# Minibinder mutations against a DrrA1-3-like domain

The target is the daunorubicin resistance ATP-binding protein DrrA1-3-like C-terminal domain-containing protein from Nitrososphaerota.

Target sequence: MDLGKIVAEGSPEDLKNRYGPKAVIDVELSKPPEEPEVVVEKVKQYASGDGVIYRNGGLRVHVNDPDIASPKIVSEMVGMGVGLKTLKITTPTLEDVFLRLTGRRLIEE

Starting minibinder sequence: NHRVETYILIVTDKGRKLRVRIVIEIETDENGDGETTATITLLPTEDGRPYTDEEILVAMLDALPAVKLIKAAQ

A model of the two together, with the target as the first chain:
């Protein structure tokens, strides 16, 4: 029974930190790396879990705290000589946390 | 939503001034507590030369605190 269970309590920020999807950092490269798997492996040290994906000339990194991870990822990638063009940081919504935990929308459709 | 085009001034080599043109965009879901996306984009140099590693590093690292402050003001 999913609708009646109490899943989590806390402030909106606390819920995002404890149970929500981590922030996402998308990095657009100005040129393709010679060895994308090496870039992925180096950046994994700053990611949450195995949350690094290379696709279409860009890197998507799932991180716990983008304020801590962003400068480290930038420094690592520049140090590898990959050309950075765009850094995009996406922070999840409270609705996304609620849906992930319960499978229901927070607000009426 | 908030879009700023500006530049980061880099003083290197004991006085050489370099400019990195950037765009910072912050977009928040219309509902006010929705998903927030902050984008830092390096605009091409006016003469077409690629930015150096130092220019990229300094510009990105200098832009990150500004992104944090702008998000906090939302």
């Amino acid at each position: 029974m999913d609708l009646g269970k109490i899943v989590a309590e806390g402030s909106p920020e606390d819920l995002k930190n404890r149970y929500g999807p981590k922030a996402v950092i998308d990095v657009e490269l100005s040129k393709p790396p010679e060895e994308p798997e090496v870039v992925v492996e180096k950046v994994k040290q700053y990611a949450s879990g195995d949350g690094v994906i290379y696709r279409n000339g860009g890197l998507r990194v799932h991180v716990n705290d983008p304020d801590i991870a962003s400068p480290k990822i930038v420094s690592e990638m520049v140090g590898m000589g990959v050309g950075l063009k765009t850094l995009k940081i996406t922070t999840p919504t409270l609705e996304d946390v609620f849906l992930r935990l319960t499978g229901r929308r927070l607000i009426e459709e | 939503n908030h879009r700023v085009e500006t530049y980061i001034l880099i003083v290197t080599d004991k006085g050489r001034k370099l400019r990195v043109r950037i765009v910072i965009e912050i977009e928040t879901d219309e509902n006010g507590d929705g998903e927030t996306t902050a984008t830092i984009t390096l605009l091409p140099t006016e003469d077409g030369r690629p930015y150096t590693d130092e220019e990229i590093l300094v510009a990105m690292l200098d832009a990150l605190p500004a992104v944090k402050l702008i998000k906090a003001a939302q």

All structures and binding outcomes here come from computation, not from experiment.

1. With the starting design as the reference, what follows from mutating the binder from E to A at position 35 and T to E at position 36? Both lie in its third strand, where E35 rests against target T90 and T36 pairs its backbone with target T91. The variant ranks higher and becomes the reference. A35 only grazes the target, E36 keeps the backbone pairing, and binder K71 loses its hydrogen bond to target T91. These contacts do not explain the gain.

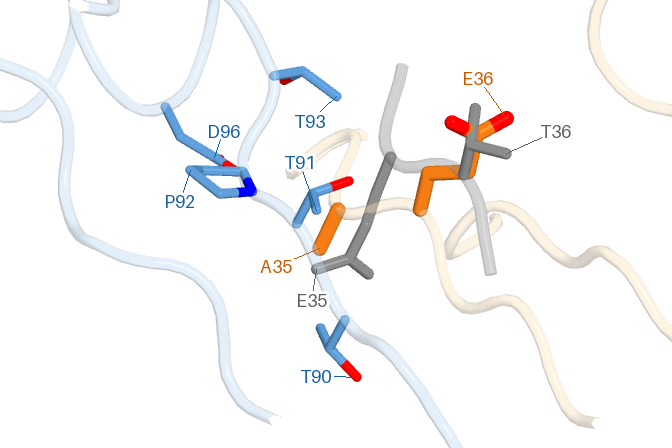
E to A at position 35 and T to E at position 36 near target T90, T91, P92, T93 and D96, with old side chains gray, new ones orange and target residues blue. The close-ups each come from a single predicted structure, whose polar contacts are dashed; the text goes by what most predictions agree on, which may be fewer bonds.

2. How does the binder fare with R to L at position 19 and A to D at position 38? R19, in its second strand, has no lasting target contact, while A38, in the third, pairs with the backbone of target I89. Predicted binding is about the same, so the reference stays. L19 remains uninvolved, D38 keeps the pairing, and binder M60 loses contact with target L87. Position 38 may tolerate the mutation because it bonds through main-chain atoms.

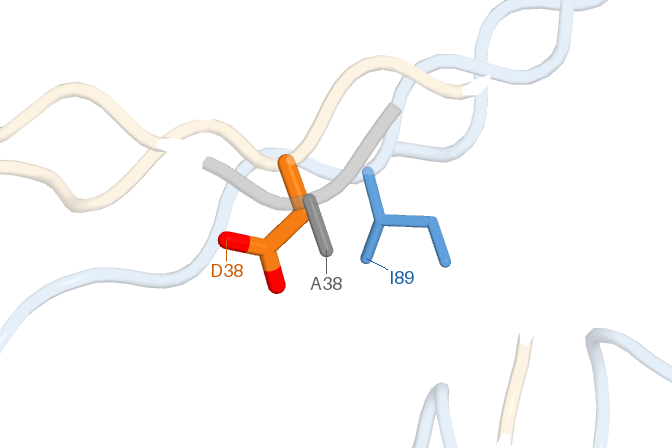
A to D at position 38, beside target I89.

3. What if A to D at position 38 comes instead with D to E at position 29? Binder A38 pairs with target I89, and second-strand D29 has no regular target partner. The ranking hardly moves, and neither mutation is kept. The pairing persists, and E29 stays uninvolved. Binder D33 gains a salt bridge to target K16 and the third strand adds contacts with target T90, but binder I56 and M60 lose some packing, so gains and losses may cancel.

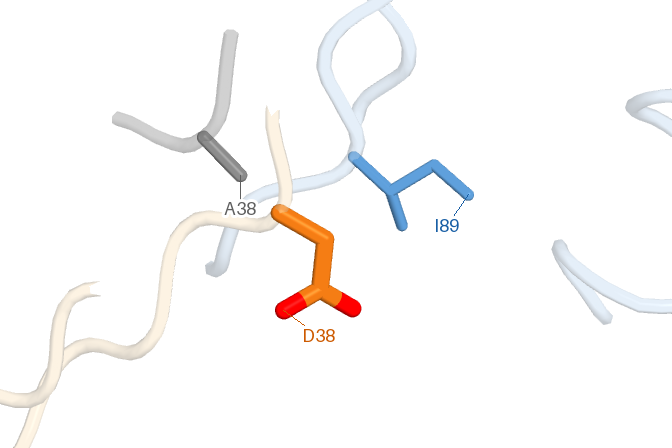
Target I89 with A to D at binder position 38.

4. In the binder's first helix, what is the effect of I to E at position 56 with L to I at position 64? I56 lies against target L84, and L64 against target S70, P71 and L87. The pair is predicted to impair binding severely and is dropped. The model finds no reliable placement for the binder. A charge beside a leucine could be costly, as could a beta-branched side chain in a packed helix, but the effects are not separated.

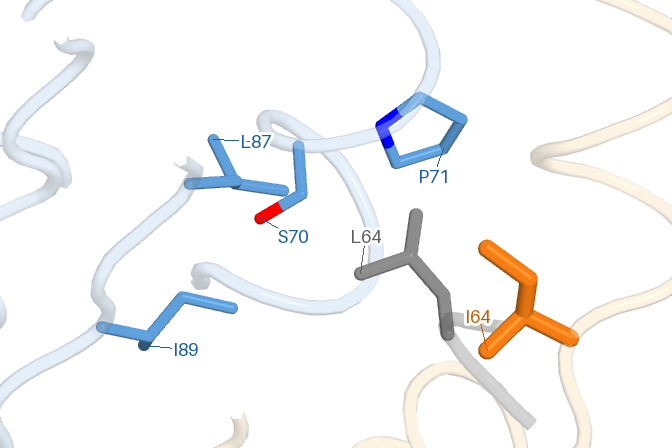
L to I at position 64, overlaid on the reference pose with target S70, P71, L87 and I89.

5. Does it matter if the binder takes L to M at position 42 and L to V at position 61? Strand residue L42 shares a backbone hydrogen bond with target K85, and helix residue L61 touches target P71 and V74. Affinity is expected to stay much the same, and the reference stands. Both new residues keep those contacts, though binder L64 parts from target L87. Retaining hydrophobic side chains seems sufficient in this background.

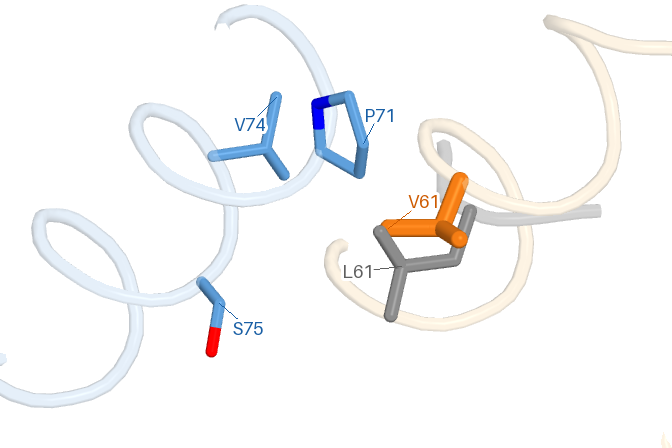
L to V at position 61, facing target P71, V74 and S75.

6. What comes of T to N at position 37 and A to Q at position 38? Binder T37 leans on target K88 and hydrogen-bonds to target T90, while A38 pairs with target I89. This variant is expected to enhance affinity greatly and becomes the reference. N37 and Q38 preserve those interactions. Binder G34 gains a backbone bond to target T93, and binder D53 loosens from target V78. Longer strand pairing may explain the gain, though neither mutation can be credited alone.

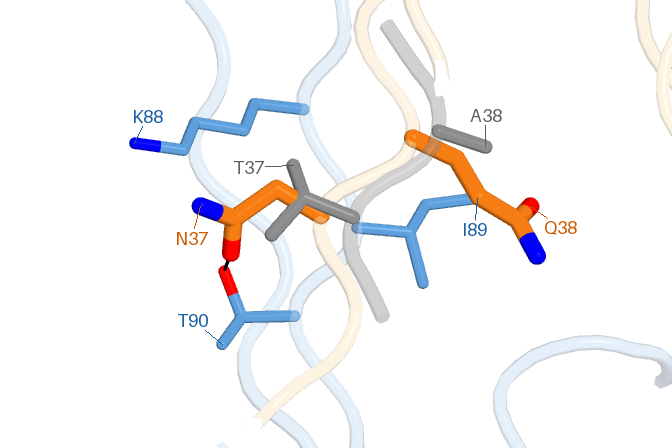
T to N at position 37 and A to Q at position 38, along target K88, I89 and T90.

7. How do E to Y at position 36 and K to Y at position 68 compare with the reference? Binder E36 pairs with target T91, and K68, in the helix, forms a salt bridge with target D67. The variant ranks far lower and is set aside. Y36 keeps the pairing, but Y68 offers target D67 only a hydrogen bond, and binder G34 releases target T93. Losing both the charge pair and the end of the strand pairing is a plausible cause.

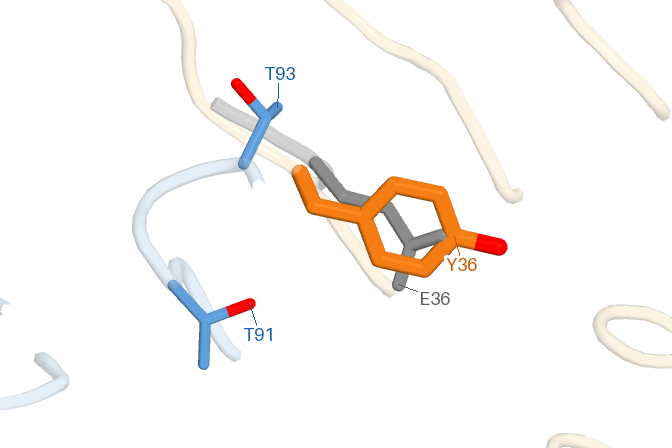
E to Y at position 36, near target T91 and T93.

8. What happens with I to L at position 26 and L to V at position 61? Binder I26, in the second strand, makes no consistent target contact, whereas L61 meets target P71 and V74. The mutations are expected to reduce affinity sharply, so the reference holds. L26 brushes target T93, V61 only skims its partners, and binder L64 loses target L87. Valine may be too short here, but its tolerance in variant 5 suggests that L26 or the altered background also matters.

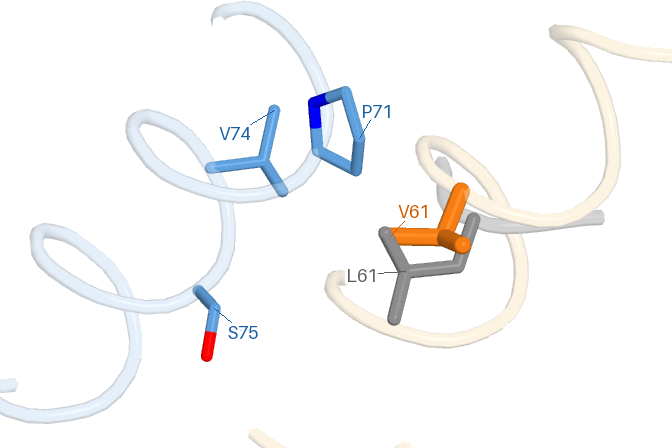
Target P71, V74 and S75 around L to V at binder position 61.

9. Where do N to Y at position 31 and T to G at position 39 leave the binder? Loop residue N31 has no stable target contact, and strand residue T39 lightly touches target T86, L87 and K88. It ranks lower, and both mutations are discarded. Y31 finds no partner, and G39 still grazes target L87 and K88. The contacts reveal little, but replacing strand-favoring threonine with flexible glycine may loosen the pairing strand.

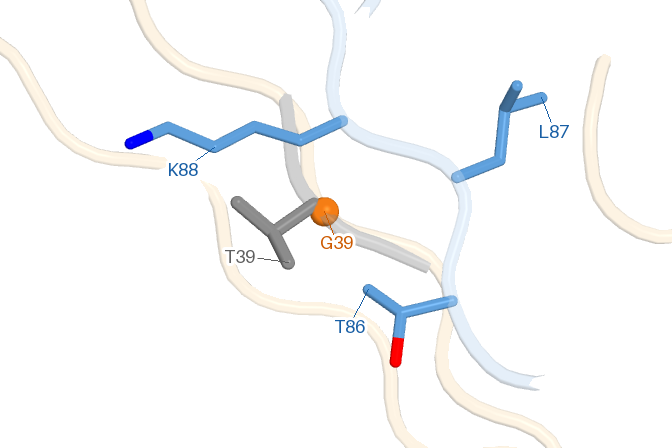
T to G at position 39, opposite target T86, L87 and K88.

10. What do A to V at position 35 and Q to D at position 38 do? Binder A35 makes only glancing contact with target T90 through T93, and Q38 pairs with target I89. They are predicted to improve binding, giving a new reference. V35 settles against target T90, D38 keeps the pairing, and binder I56 reaches target V78. Valine suits strands and offers more packing surface than alanine, which may help, although its effect is not isolated.

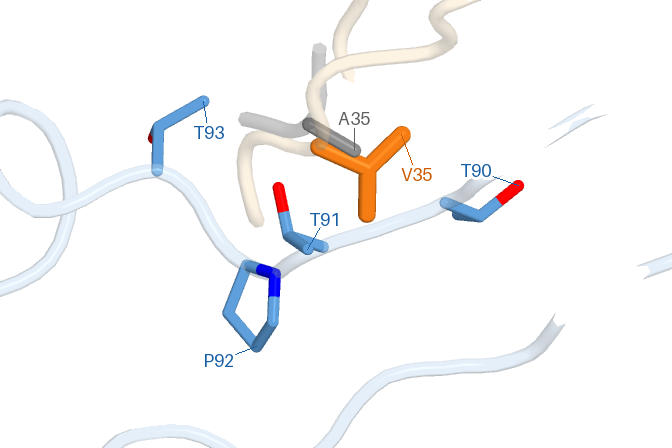
A to V at position 35, beside target T90, T91, P92 and T93.

11. How does the binder's helix respond to D to E at position 53 and I to V at position 56? D53 skims target V78 and G81, while I56 nestles against target V78 and L84. The variant ranks far below the reference and is not kept. No dependable bound arrangement emerges. Trimming I56 may weaken hydrophobic packing, or the longer acid may fit poorly beside this nonpolar patch.

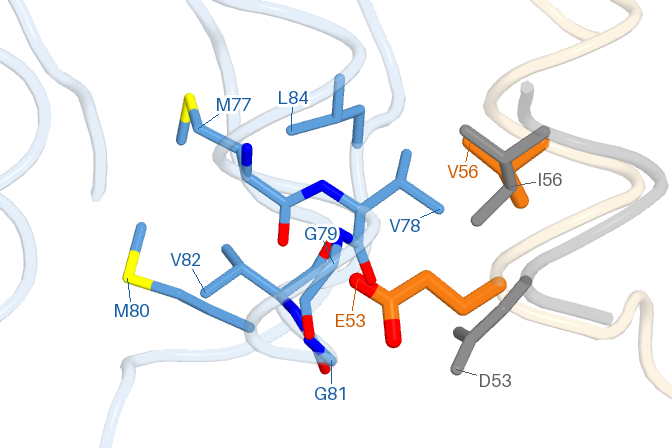
D to E at position 53 and I to V at position 56, overlaid on the reference pose near target V78, G81 and L84.

12. What about D to E at position 53 together with L to V at position 61? Binder D53 lies at the edge of target V78 and G81, and L61 covers target P71 and V74. This combination is predicted to impair binding greatly, leaving the reference in place. The binder's placement is uncertain. Glutamate 53, shared with variant 11, is a suspect, but V61 has mixed results and may contribute.

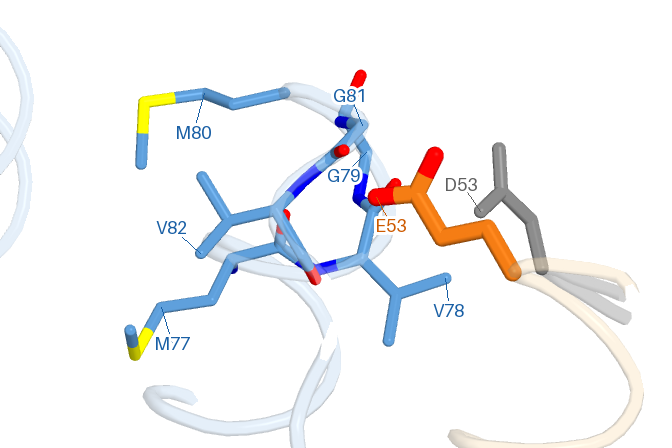
D to E at position 53, overlaid on the reference pose with target M77 through V82.

13. At the end of the binder's third strand, what results from T to V at position 41 and L to Q at position 42? T41 brushes target K85 and T86, and L42 pairs with the backbone of target K85. The variant ranks much lower and is dropped. Its complex is too uncertain for contacts to be read. Since methionine is tolerated at position 42, that site may need a hydrophobic residue, though losing the T41 hydroxyl could also matter.

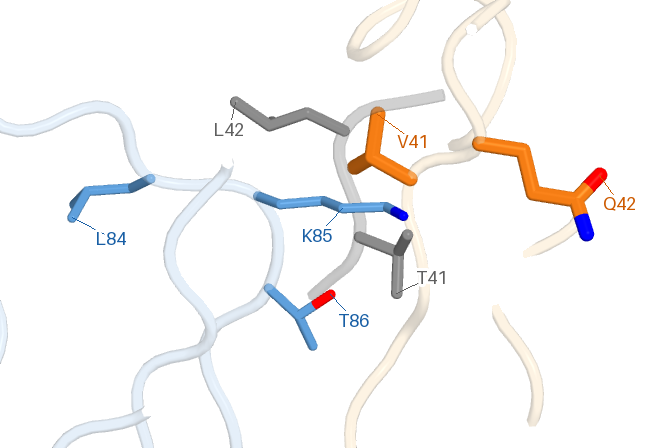
T to V at position 41 and L to Q at position 42, overlaid on the reference pose by target L84, K85 and T86.

14. How do D to F at position 53 and L to N at position 57 affect the binder? D53 lightly touches target V78 and G81, and L57 sits against target S75 and V78. They are expected to reduce affinity substantially and are not adopted. F53 contacts target G81, V82 and G83, while N57 retains only target V78. Binder G34, V35 and I40 also lose contacts. A polar residue on the helix's hydrophobic face and a disturbed strand may outweigh the new aromatic packing.

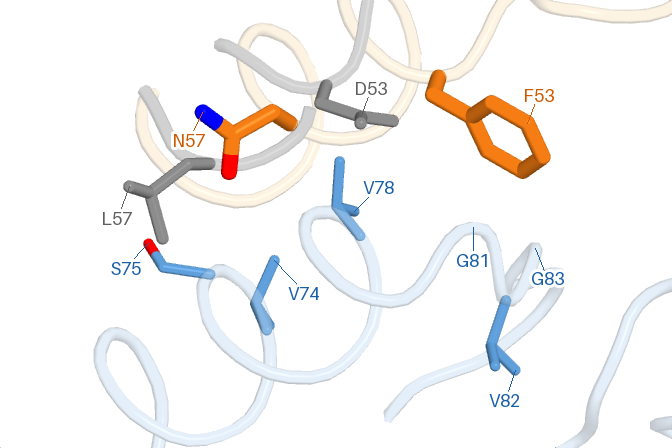
D to F at position 53 and L to N at position 57, with target S75, V78 and G81 through G83.

15. What is the result of E to K at position 36 and M to Q at position 60? Binder E36 pairs with target T91, and helix residue M60 fits among target V74, T86 and L87. The ranking falls steeply, so the reference remains. The model cannot settle on a binding mode. Glutamine may put a polar amide in a largely hydrophobic site, and the charge reversal may add its own cost.

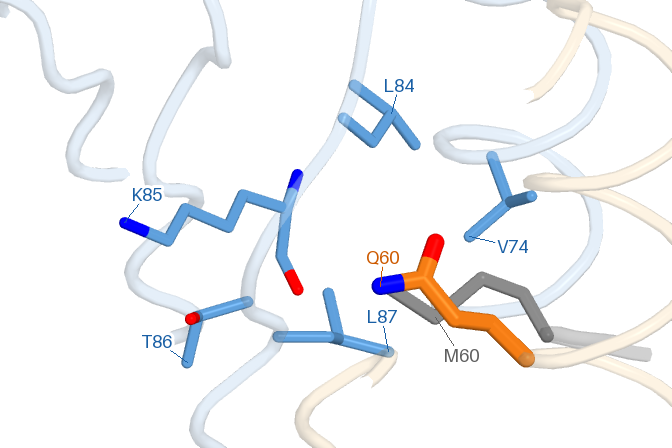
M to Q at position 60, overlaid on the reference pose with target V74 and L84 through L87.

16. Where does the binder rank with G to N at position 32 and E to S at position 36? G32 begins the third strand without a persistent target contact, and E36 bonds to the backbone of target T91. It ranks far lower, and neither mutation is carried forward. There is no trustworthy complex to explain why. The start of the strand might need glycine's flexibility, or serine might support the strand less well than glutamate.

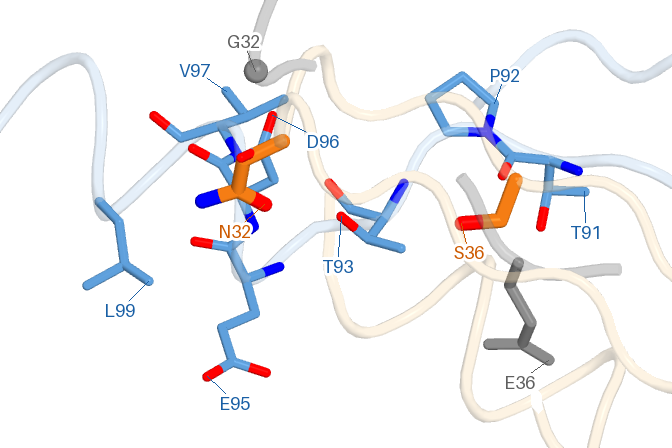
G to N at position 32 and E to S at position 36, overlaid on the reference pose near target T91, T93 and D96.

17. What follows from I to V at position 40 and L to Y at position 61? Binder I40 meets target L87 through both backbone and side chain, and L61 touches target P71 and V74. The pair is predicted to impair binding heavily and is discarded. No clear docking arrangement appears. Tyrosine may crowd the target helix, while the smaller valine may leave a gap beside target L87.

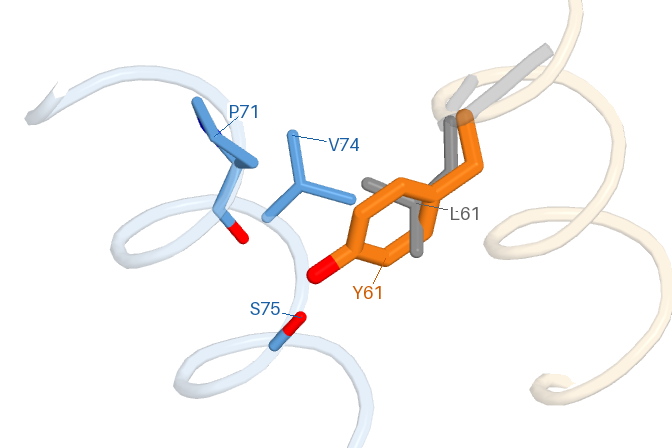
L to Y at position 61, overlaid on the reference pose with target P71, V74 and S75.

18. How does the binder do with N to Q at position 31 and T to D at position 41? N31 has no regular target partner, and T41 grazes target K85 and T86. The mutations are expected to reduce affinity greatly, and the reference is retained. Q31 brushes target P12, and D41 hydrogen-bonds to target T86. Binder D29 and D33 form salt bridges with target K16, but D33 nears the like-charged target E13, and binder G34, V35 and I40 lose contacts. As in variant 14, the strand may be drawn out of position.

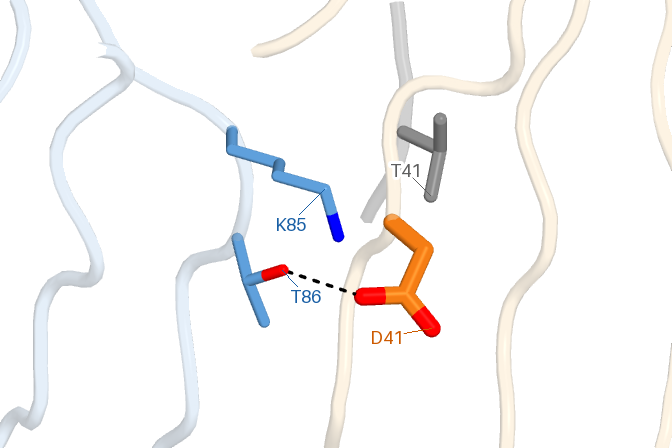
T to D at position 41, beside target K85 and T86.

The best design overall is variant 10, which ranks far higher than the start and has a confidently predicted interface. It carries E to V at position 35, T to E at position 36, T to N at position 37 and A to D at position 38.

Final sequence: NHRVETYILIVTDKGRKLRVRIVIEIETDENGDGVENDTITLLPTEDGRPYTDEEILVAMLDALPAVKLIKAAQ

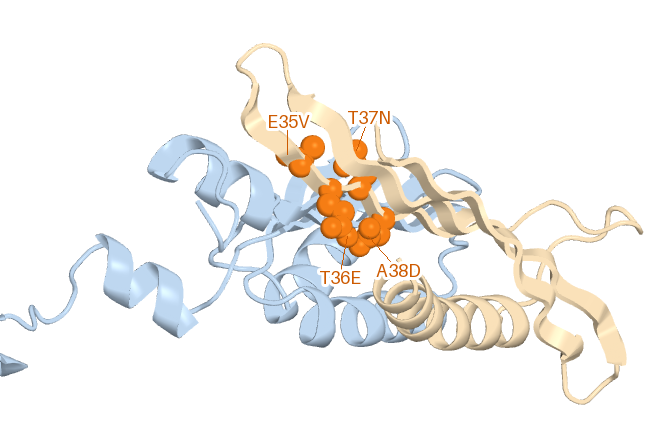
The whole final complex, with the target pale blue, the binder pale orange and side chains that differ from the start as orange spheres.

The predictions favor a binder that pairs a strand along target K85 through T93, using the backbones of binder G34, E36, D38, I40 and L42. Every retained mutation lies in this strand, though each arrives as part of a pair. The favored binder side chains are a beta-branched V35 against target T90, a polar N37 bonding to that same threonine, and a hydrophobic I40 against target L87. Position 38 keeps its backbone bond with alanine, glutamine or aspartate. Glutamate is the safest choice at position 36, since every variant replacing it ranks far lower, always with a second mutation.

They also favor a hydrophobic helix face, with binder I56, L57, M60, L61 and L64 covering target P71, V74, V78, L84 and L87. Complementary charges sit at the edges, where binder K68 meets target D67 and binder D33 meets target R100.

With the caution that paired mutations share the blame, the predictions argue against polar or charged residues on that helix face, tyrosine at binder position 61 or 68, glutamate at 53, glycine at 39 and glutamine at 42. Even shortening a hydrophobic helix residue is risky, and new peripheral contacts do not appear to repay a loss of strand pairing and packing.